Target, a bacterial BolA family transcriptional regulator: MDPSKIEKLIKQGLPGCTVDVQTDGQGHYEALVISSEFVGLRSLRRHQLVYQTLDGLVGTDIHALALKTLTPEEQKAAD

Starting antibody Fv: VH: DVQLQESGPGLVKPSQSLSLTCSVTGYSGTSGYPWSWIRQFPGNKLEWMGYIFFDGFTFFNPSLKSRFSITRDTSKNQFFLKLNSVTTEDTATYYCTRIDEELEAMDFWGQGTSVTVSS VL: DIQLTQTTSSLSASLGDRVTISCRASQDISKELNWYQQKPDGTVKLLIYYASNLHSGVPSRFTASGSGRDYSLAISNLEQEDIATYFCQQSFTTEVTFGGGTKLEIK

The site spanned the target's R42, the helix carrying S43, L44, H47, Q48 and Y51, and the strand around L67. Numbering is sequential along each chain, and binder residues are marked heavy or light. All structures and outcomes here were model predictions, plausible but never measured.

Trial 1 was light T93N, in CDR-L3, where the threonine grazed target H47 and L67. Carrying it, the binder was predicted to be weaker than the starting design. The model could not place the variant reliably, leaving the loss unexplained.

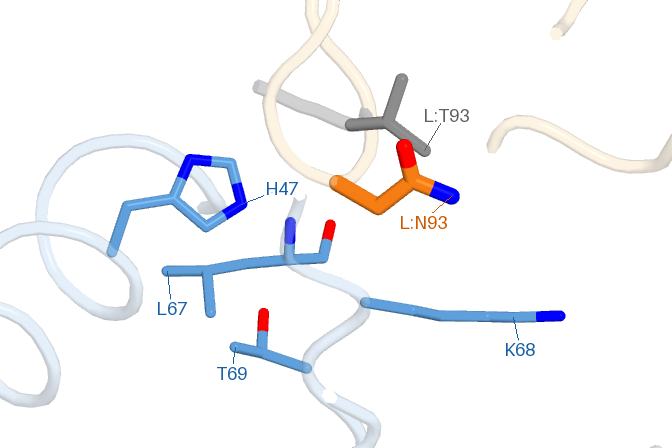
Light T93N laid onto the earlier pose near target H47 and L67–T69, with the old side chain gray, the new one orange and target residues blue. Each close-up shows one of several predicted models, with close polar atoms joined by dashes; the description keeps to bonds found in a majority of the models.

Trial 2 was heavy L103V, in CDR-H3, where the leucine's backbone hydrogen-bonded to target R42. Predicted affinity turned out about the same, and the leucine stayed. Valine kept the bond, which probably depended little on the side chain.

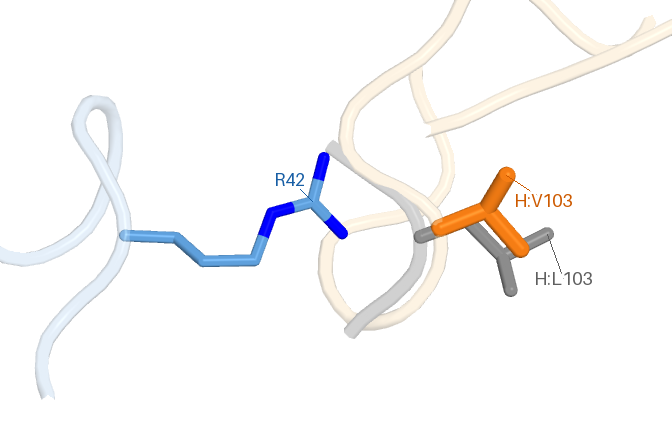
Heavy L103V beside target R42.

Trial 3 was light S30F/T93A. The serine, in CDR-L1, had no lasting contact, while the threonine brushed target H47 and L67. With both introduced, modelled binding improved greatly, making this the best design so far. Light F30 lay against target L70, E74 and A78, and light A93, I2 and F92 against target K68. The backbone hydrogen bond of light F92 moved from target S43 to H47. The new ring plausibly buried nonpolar surface beyond serine's reach, although both replacements could have contributed.

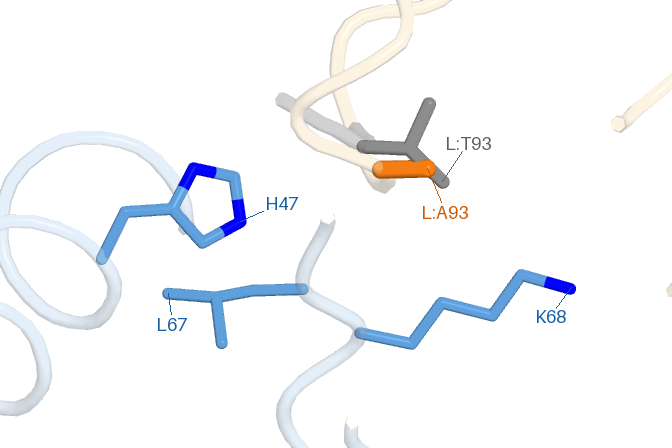
Light T93A with target H47, L67 and K68.

Trial 4 was heavy F53L, in CDR-H2, where the ring rested on target L44 and Q48. The predicted interaction was preserved at roughly its previous level, and the replacement was not kept. Leucine only skimmed target Q48, and heavy F57 lost target Y51 and V58, so the ring's contacts seemed dispensable.

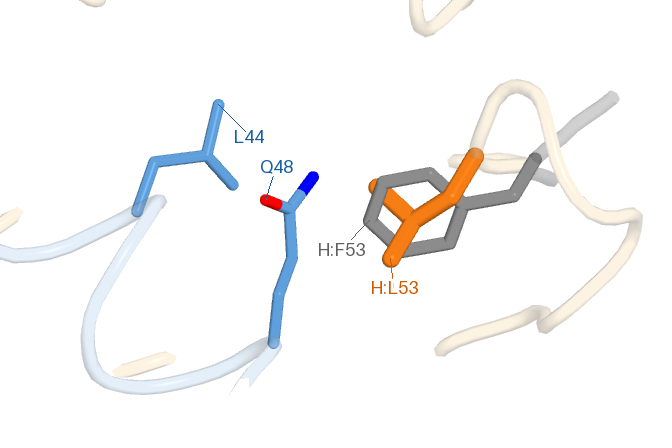
Heavy F53L with target L44 and Q48.

Trial 5 combined heavy L103S with light E32G/F92V. Heavy L103 bonded to target R42 through its backbone, and light E32 formed a salt bridge with R42 and hydrogen bonds to target S43. Light F92 covered target K68, T69 and L70 and bonded to H47. With these applied, expected binding was sharply reduced. The pose shifted, glycine made no stable contact, and serine and valine kept only glancing ones. Losing a charge pair and a broad ring together was the likely cost.

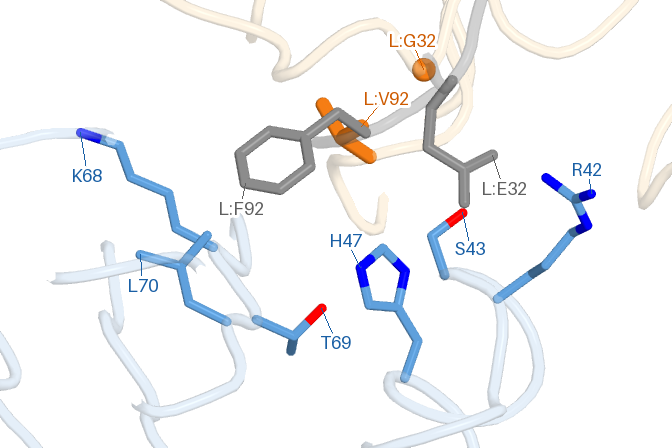
Light E32G/F92V with target R42, S43, H47 and K68–L70.

Trial 6 was light F92H/A93V, replacing the ring over target K68–L70 and the alanine against K68. This binder was predicted to be weaker than the best design so far. Valine still met target K68, but histidine left the strand, its backbone bonding to target S43, and light E32 lost its salt bridge. The smaller, more polar ring perhaps suited that surface less well.

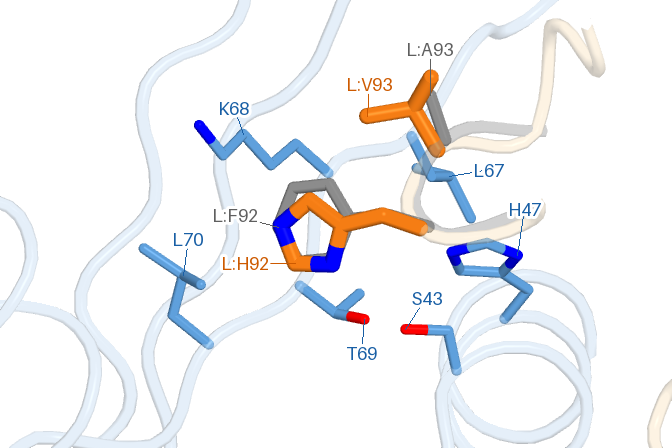
Light F92H/A93V with target S43, H47 and L67–L70.

Trial 7 paired heavy E104Q with light F30S. The glutamate, in CDR-H3, lay against target R42 and L44 and hydrogen-bonded to the backbone of S43 and L44; the phenylalanine touched target L70, E74 and A78. Computed affinity turned out far lower, with no dependable structure. Backbone NH groups at the start of a helix generally favor a carboxylate, so the neutral amide may have hurt, as may the missing ring.

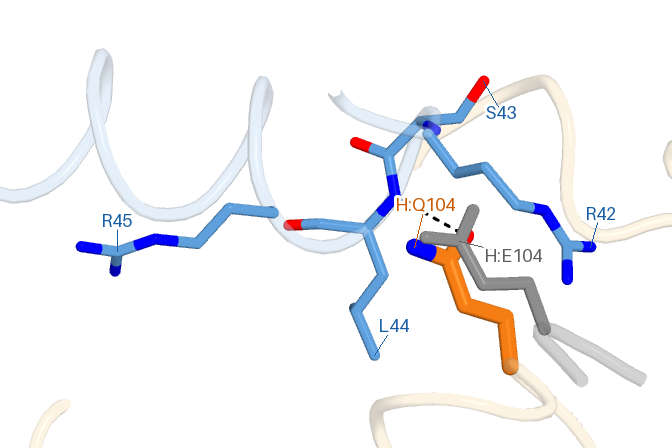
Heavy E104Q with target R42–R45.

Trial 8 was light Y50L/F92L. The tyrosine, in CDR-L2, leaned on target R42, and the phenylalanine on target K68–L70. With these introduced, predicted binding weakened severely, and the binder's placement became uncertain. Leucine may have been a poor substitute for a flat ring at either position.

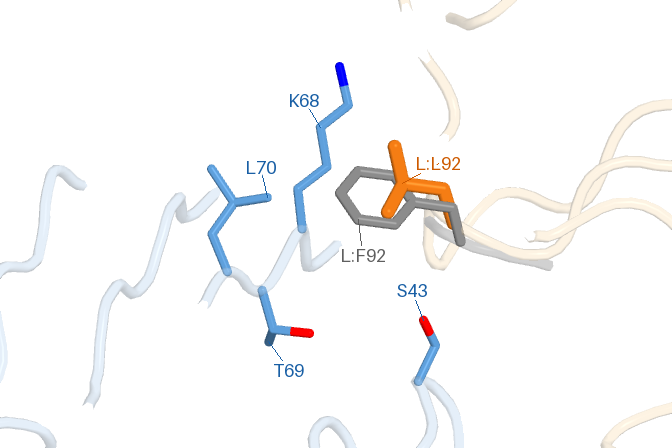
Light F92L laid onto the earlier pose near target S43 and K68–L70.

Trial 9 was heavy F59M, in CDR-H2, where the ring by then only grazed target Y51. Once it was made, the modelled interaction was strengthened, giving a new best design so far. Methionine settled against target H47 and Y51, although light T94 lost Y51 and light E95 lost target A66. Its flexible chain probably fitted this helix face better than a rigid ring.

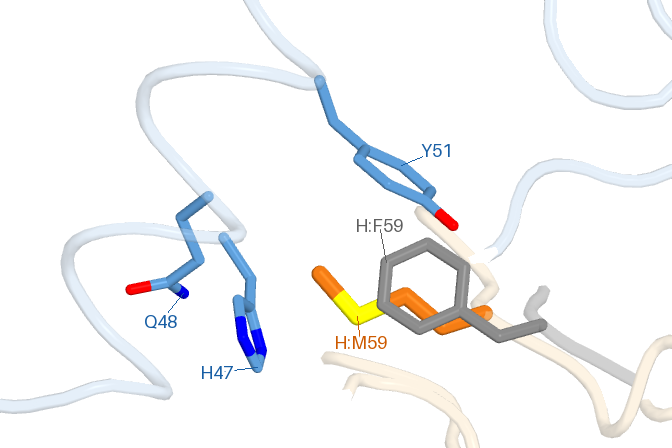
Heavy F59M with target H47, Q48 and Y51.

Trial 10 combined heavy F53H/F60H with light F92I. Heavy F53 contacted target L44 and Q48, heavy F60 brushed target H63, and light F92 covered target K68–L70. With these applied, predicted binding was greatly reduced. Neither histidine made firm contact. Isoleucine kept the backbone bond to target H47 but lost the strand, and light I2 and A93 came off target K68, suggesting that the ring had also steadied its neighbors.

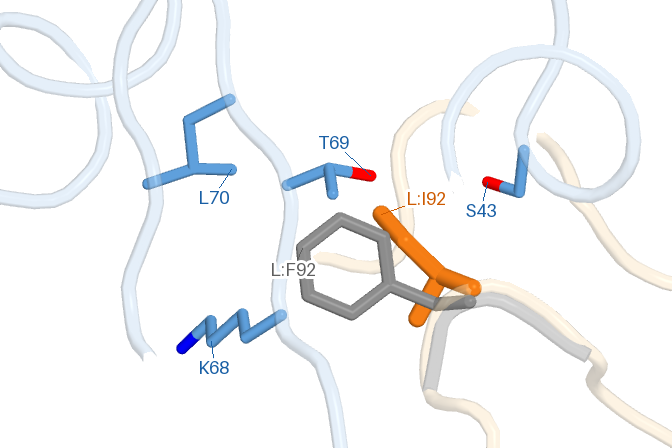
Light F92I with target S43 and K68–L70.

Trial 11 was light A93T, restoring threonine where alanine met target K68. The binder was predicted to be about as strong as the best design so far, and alanine stayed. Threonine made only faint contacts with target H47, L67 and K68. This tolerance suggested that light F30 had supplied most of the gain in trial 3.

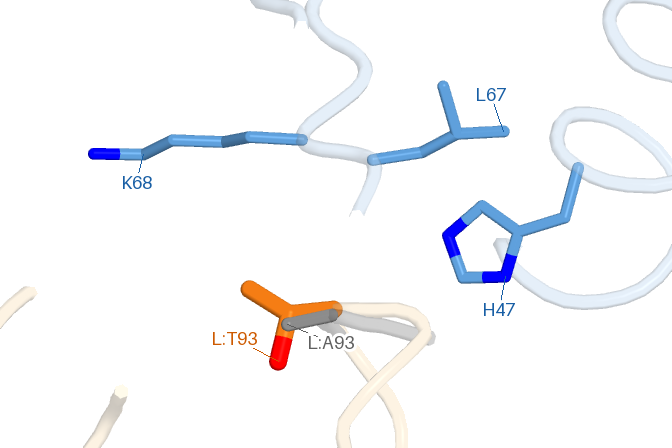
Light A93T with target H47, L67 and K68.

Trial 12 was heavy E104W, replacing the glutamate that met target R42 and the backbone of S43 and L44. Predicted affinity turned out much lower. Tryptophan touched target L44 and hydrogen-bonded to S43, but the bonds to the target backbone and the R42 contact were gone. Bulk apparently could not replace a negative charge capping the helix.

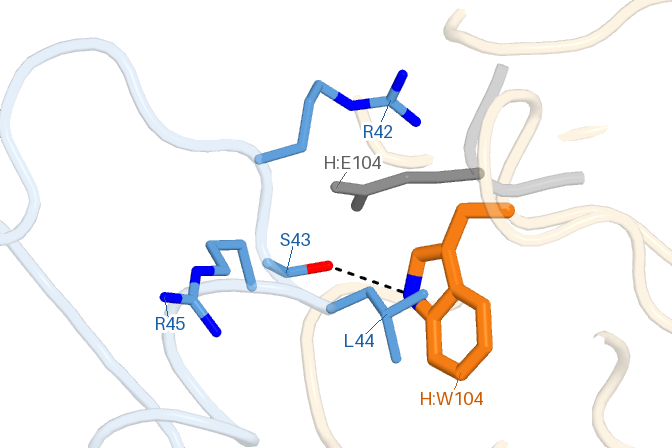
Heavy E104W with target R42–R45.

Trial 13 combined heavy E104Y with light Y50E/T94F. Heavy E104 capped the helix, light Y50 rested on target R42, and light T94 touched target H47 and L67, bonding to the L67 backbone. With these introduced, computed binding weakened drastically, and no trustworthy arrangement emerged. Rings in place of the glutamate and threonine could have disrupted hydrogen bonding at both helix and strand, but the replacements' effects were inseparable.

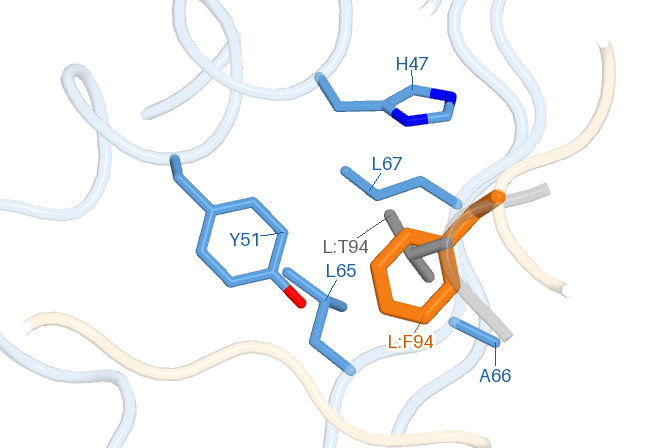
Light T94F with target H47, Y51 and L65–L67.

Trial 14 combined heavy Y51F with light F30L/F92Y. Heavy Y51 skimmed target L44, light F30 touched target L70 and E74, and light F92 covered target K68–L70. Once these were made, the predicted interaction was badly undermined. Heavy F51 had no persistent contact, and light L30 kept only target E74. Light Y92 retained only L70 of the strand, its backbone bond returning to target S43. Light I2, Q27 and A93 all lost target K68, so the light chain's hold on the strand had probably loosened.

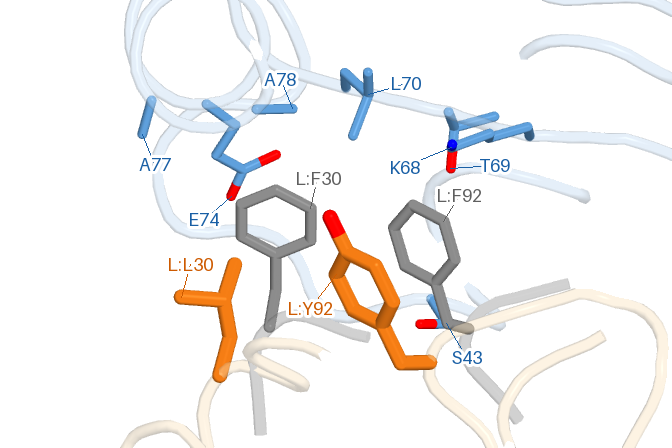
Light F30L/F92Y with target S43, K68–L70, E74, A77 and A78.

Trial 15 combined heavy F53Q with light S91G/E95V. The phenylalanine lay on target L44 and Q48, the serine grazed target S43 and H47, and the glutamate had no lasting partner. With these applied, expected binding was enhanced, and this became the best design so far. Glutamine hydrogen-bonded to target Q48, glycine kept the serine's faint contacts, and valine brushed target A66. Heavy M59 moved onto target A64 and L65, while light T94 traded packing against target H47 and L67 for a hydrogen bond to Y51. Pairing amide with amide may have helped, as may shedding an unpaired charge.

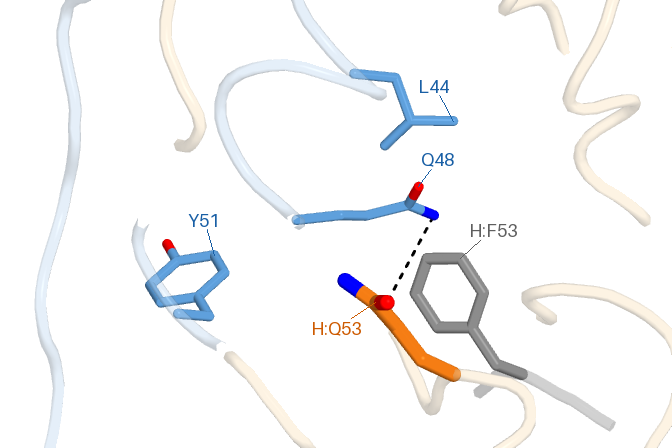
Heavy F53Q with target L44, Q48 and Y51.

Trial 16 paired heavy M59F with light V95T. Methionine contacted target A64 and L65, and valine lightly met target A66. Carrying these, the binder was predicted to be weaker than the best design so far. The ring lay on target L65 and A66, threonine still grazed A66, and light T94 lost its bond to target Y51. This fitted the preference for methionine in trial 9, though the threonine could have contributed.

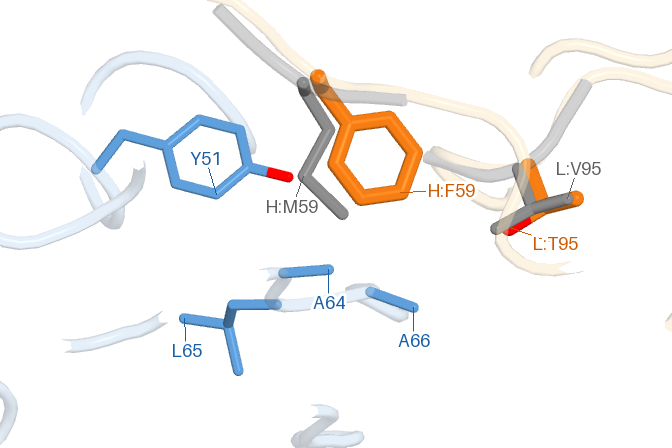
Heavy M59F and light V95T with target Y51 and A64–A66.

Trial 17 combined heavy I99V with light E32P/F92L. The isoleucine brushed target L44, the glutamate held target R42 and S43, and the phenylalanine covered target K68–L70. Modelled affinity turned out far lower, and the complex could not be placed with confidence. Removing the salt bridge and the ring was the likely cause, and proline may also have distorted CDR-L1.

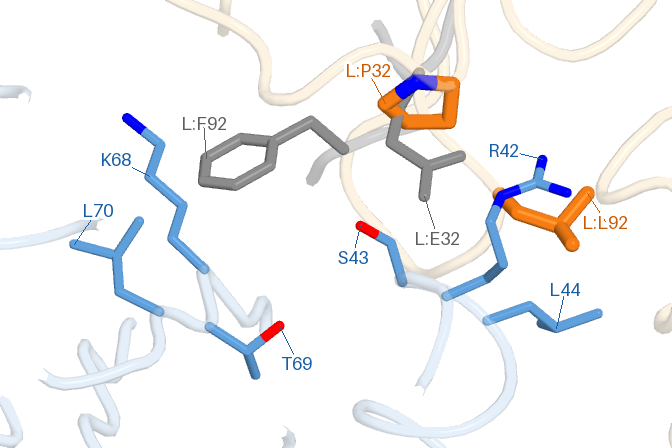
Light E32P/F92L laid onto the earlier pose near target R42–L44 and K68–L70.

The best design overall came from trial 15, carrying heavy F53Q/F59M and light S30F/S91G/T93A/E95V. It had a confidently modelled interface and was predicted to bind far better than the start.

Final design: VH: DVQLQESGPGLVKPSQSLSLTCSVTGYSGTSGYPWSWIRQFPGNKLEWMGYIQFDGFTMFNPSLKSRFSITRDTSKNQFFLKLNSVTTEDTATYYCTRIDEELEAMDFWGQGTSVTVSS VL: DIQLTQTTSSLSASLGDRVTISCRASQDIFKELNWYQQKPDGTVKLLIYYASNLHSGVPSRFTASGSGRDYSLAISNLEQEDIATYFCQQGFATVVTFGGGTKLEIK

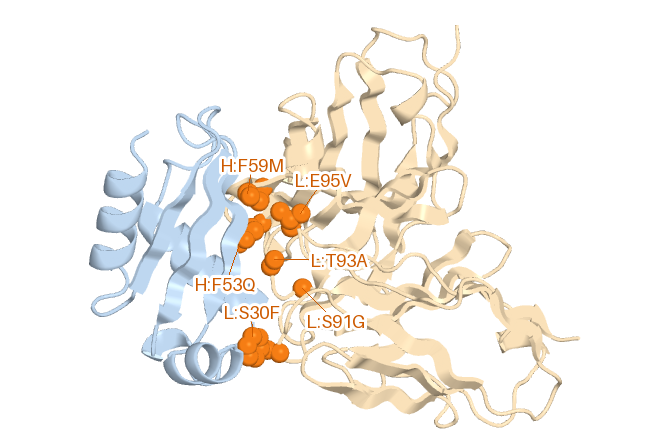
The final complex, with the target pale blue, the binder pale orange and side chains differing from the start as orange spheres.

For this target, the predictions favored acidic side chains at the start of the helix: heavy E104 capping the backbone of target S43–R45, and light E32 pairing with target R42, beside light Y50. Along the strand they favored phenylalanine at light 92 over target K68–L70, another at light 30 reaching target L70 and E74, and threonine at light 94 bonding to the L67 backbone. Flexible methionine was preferred at heavy 59, and glutamine at heavy 53 suited target Q48, though it was never tried alone. Valine was tolerated at heavy 103, leucine at heavy 53, and alanine or threonine at light 93.

The predictions argued against asparagine at light 93 and against trading heavy E104 for a bulky ring. Every variant that gave up light E32, F30, Y50 or F92 also fared worse, although each carried other replacements too.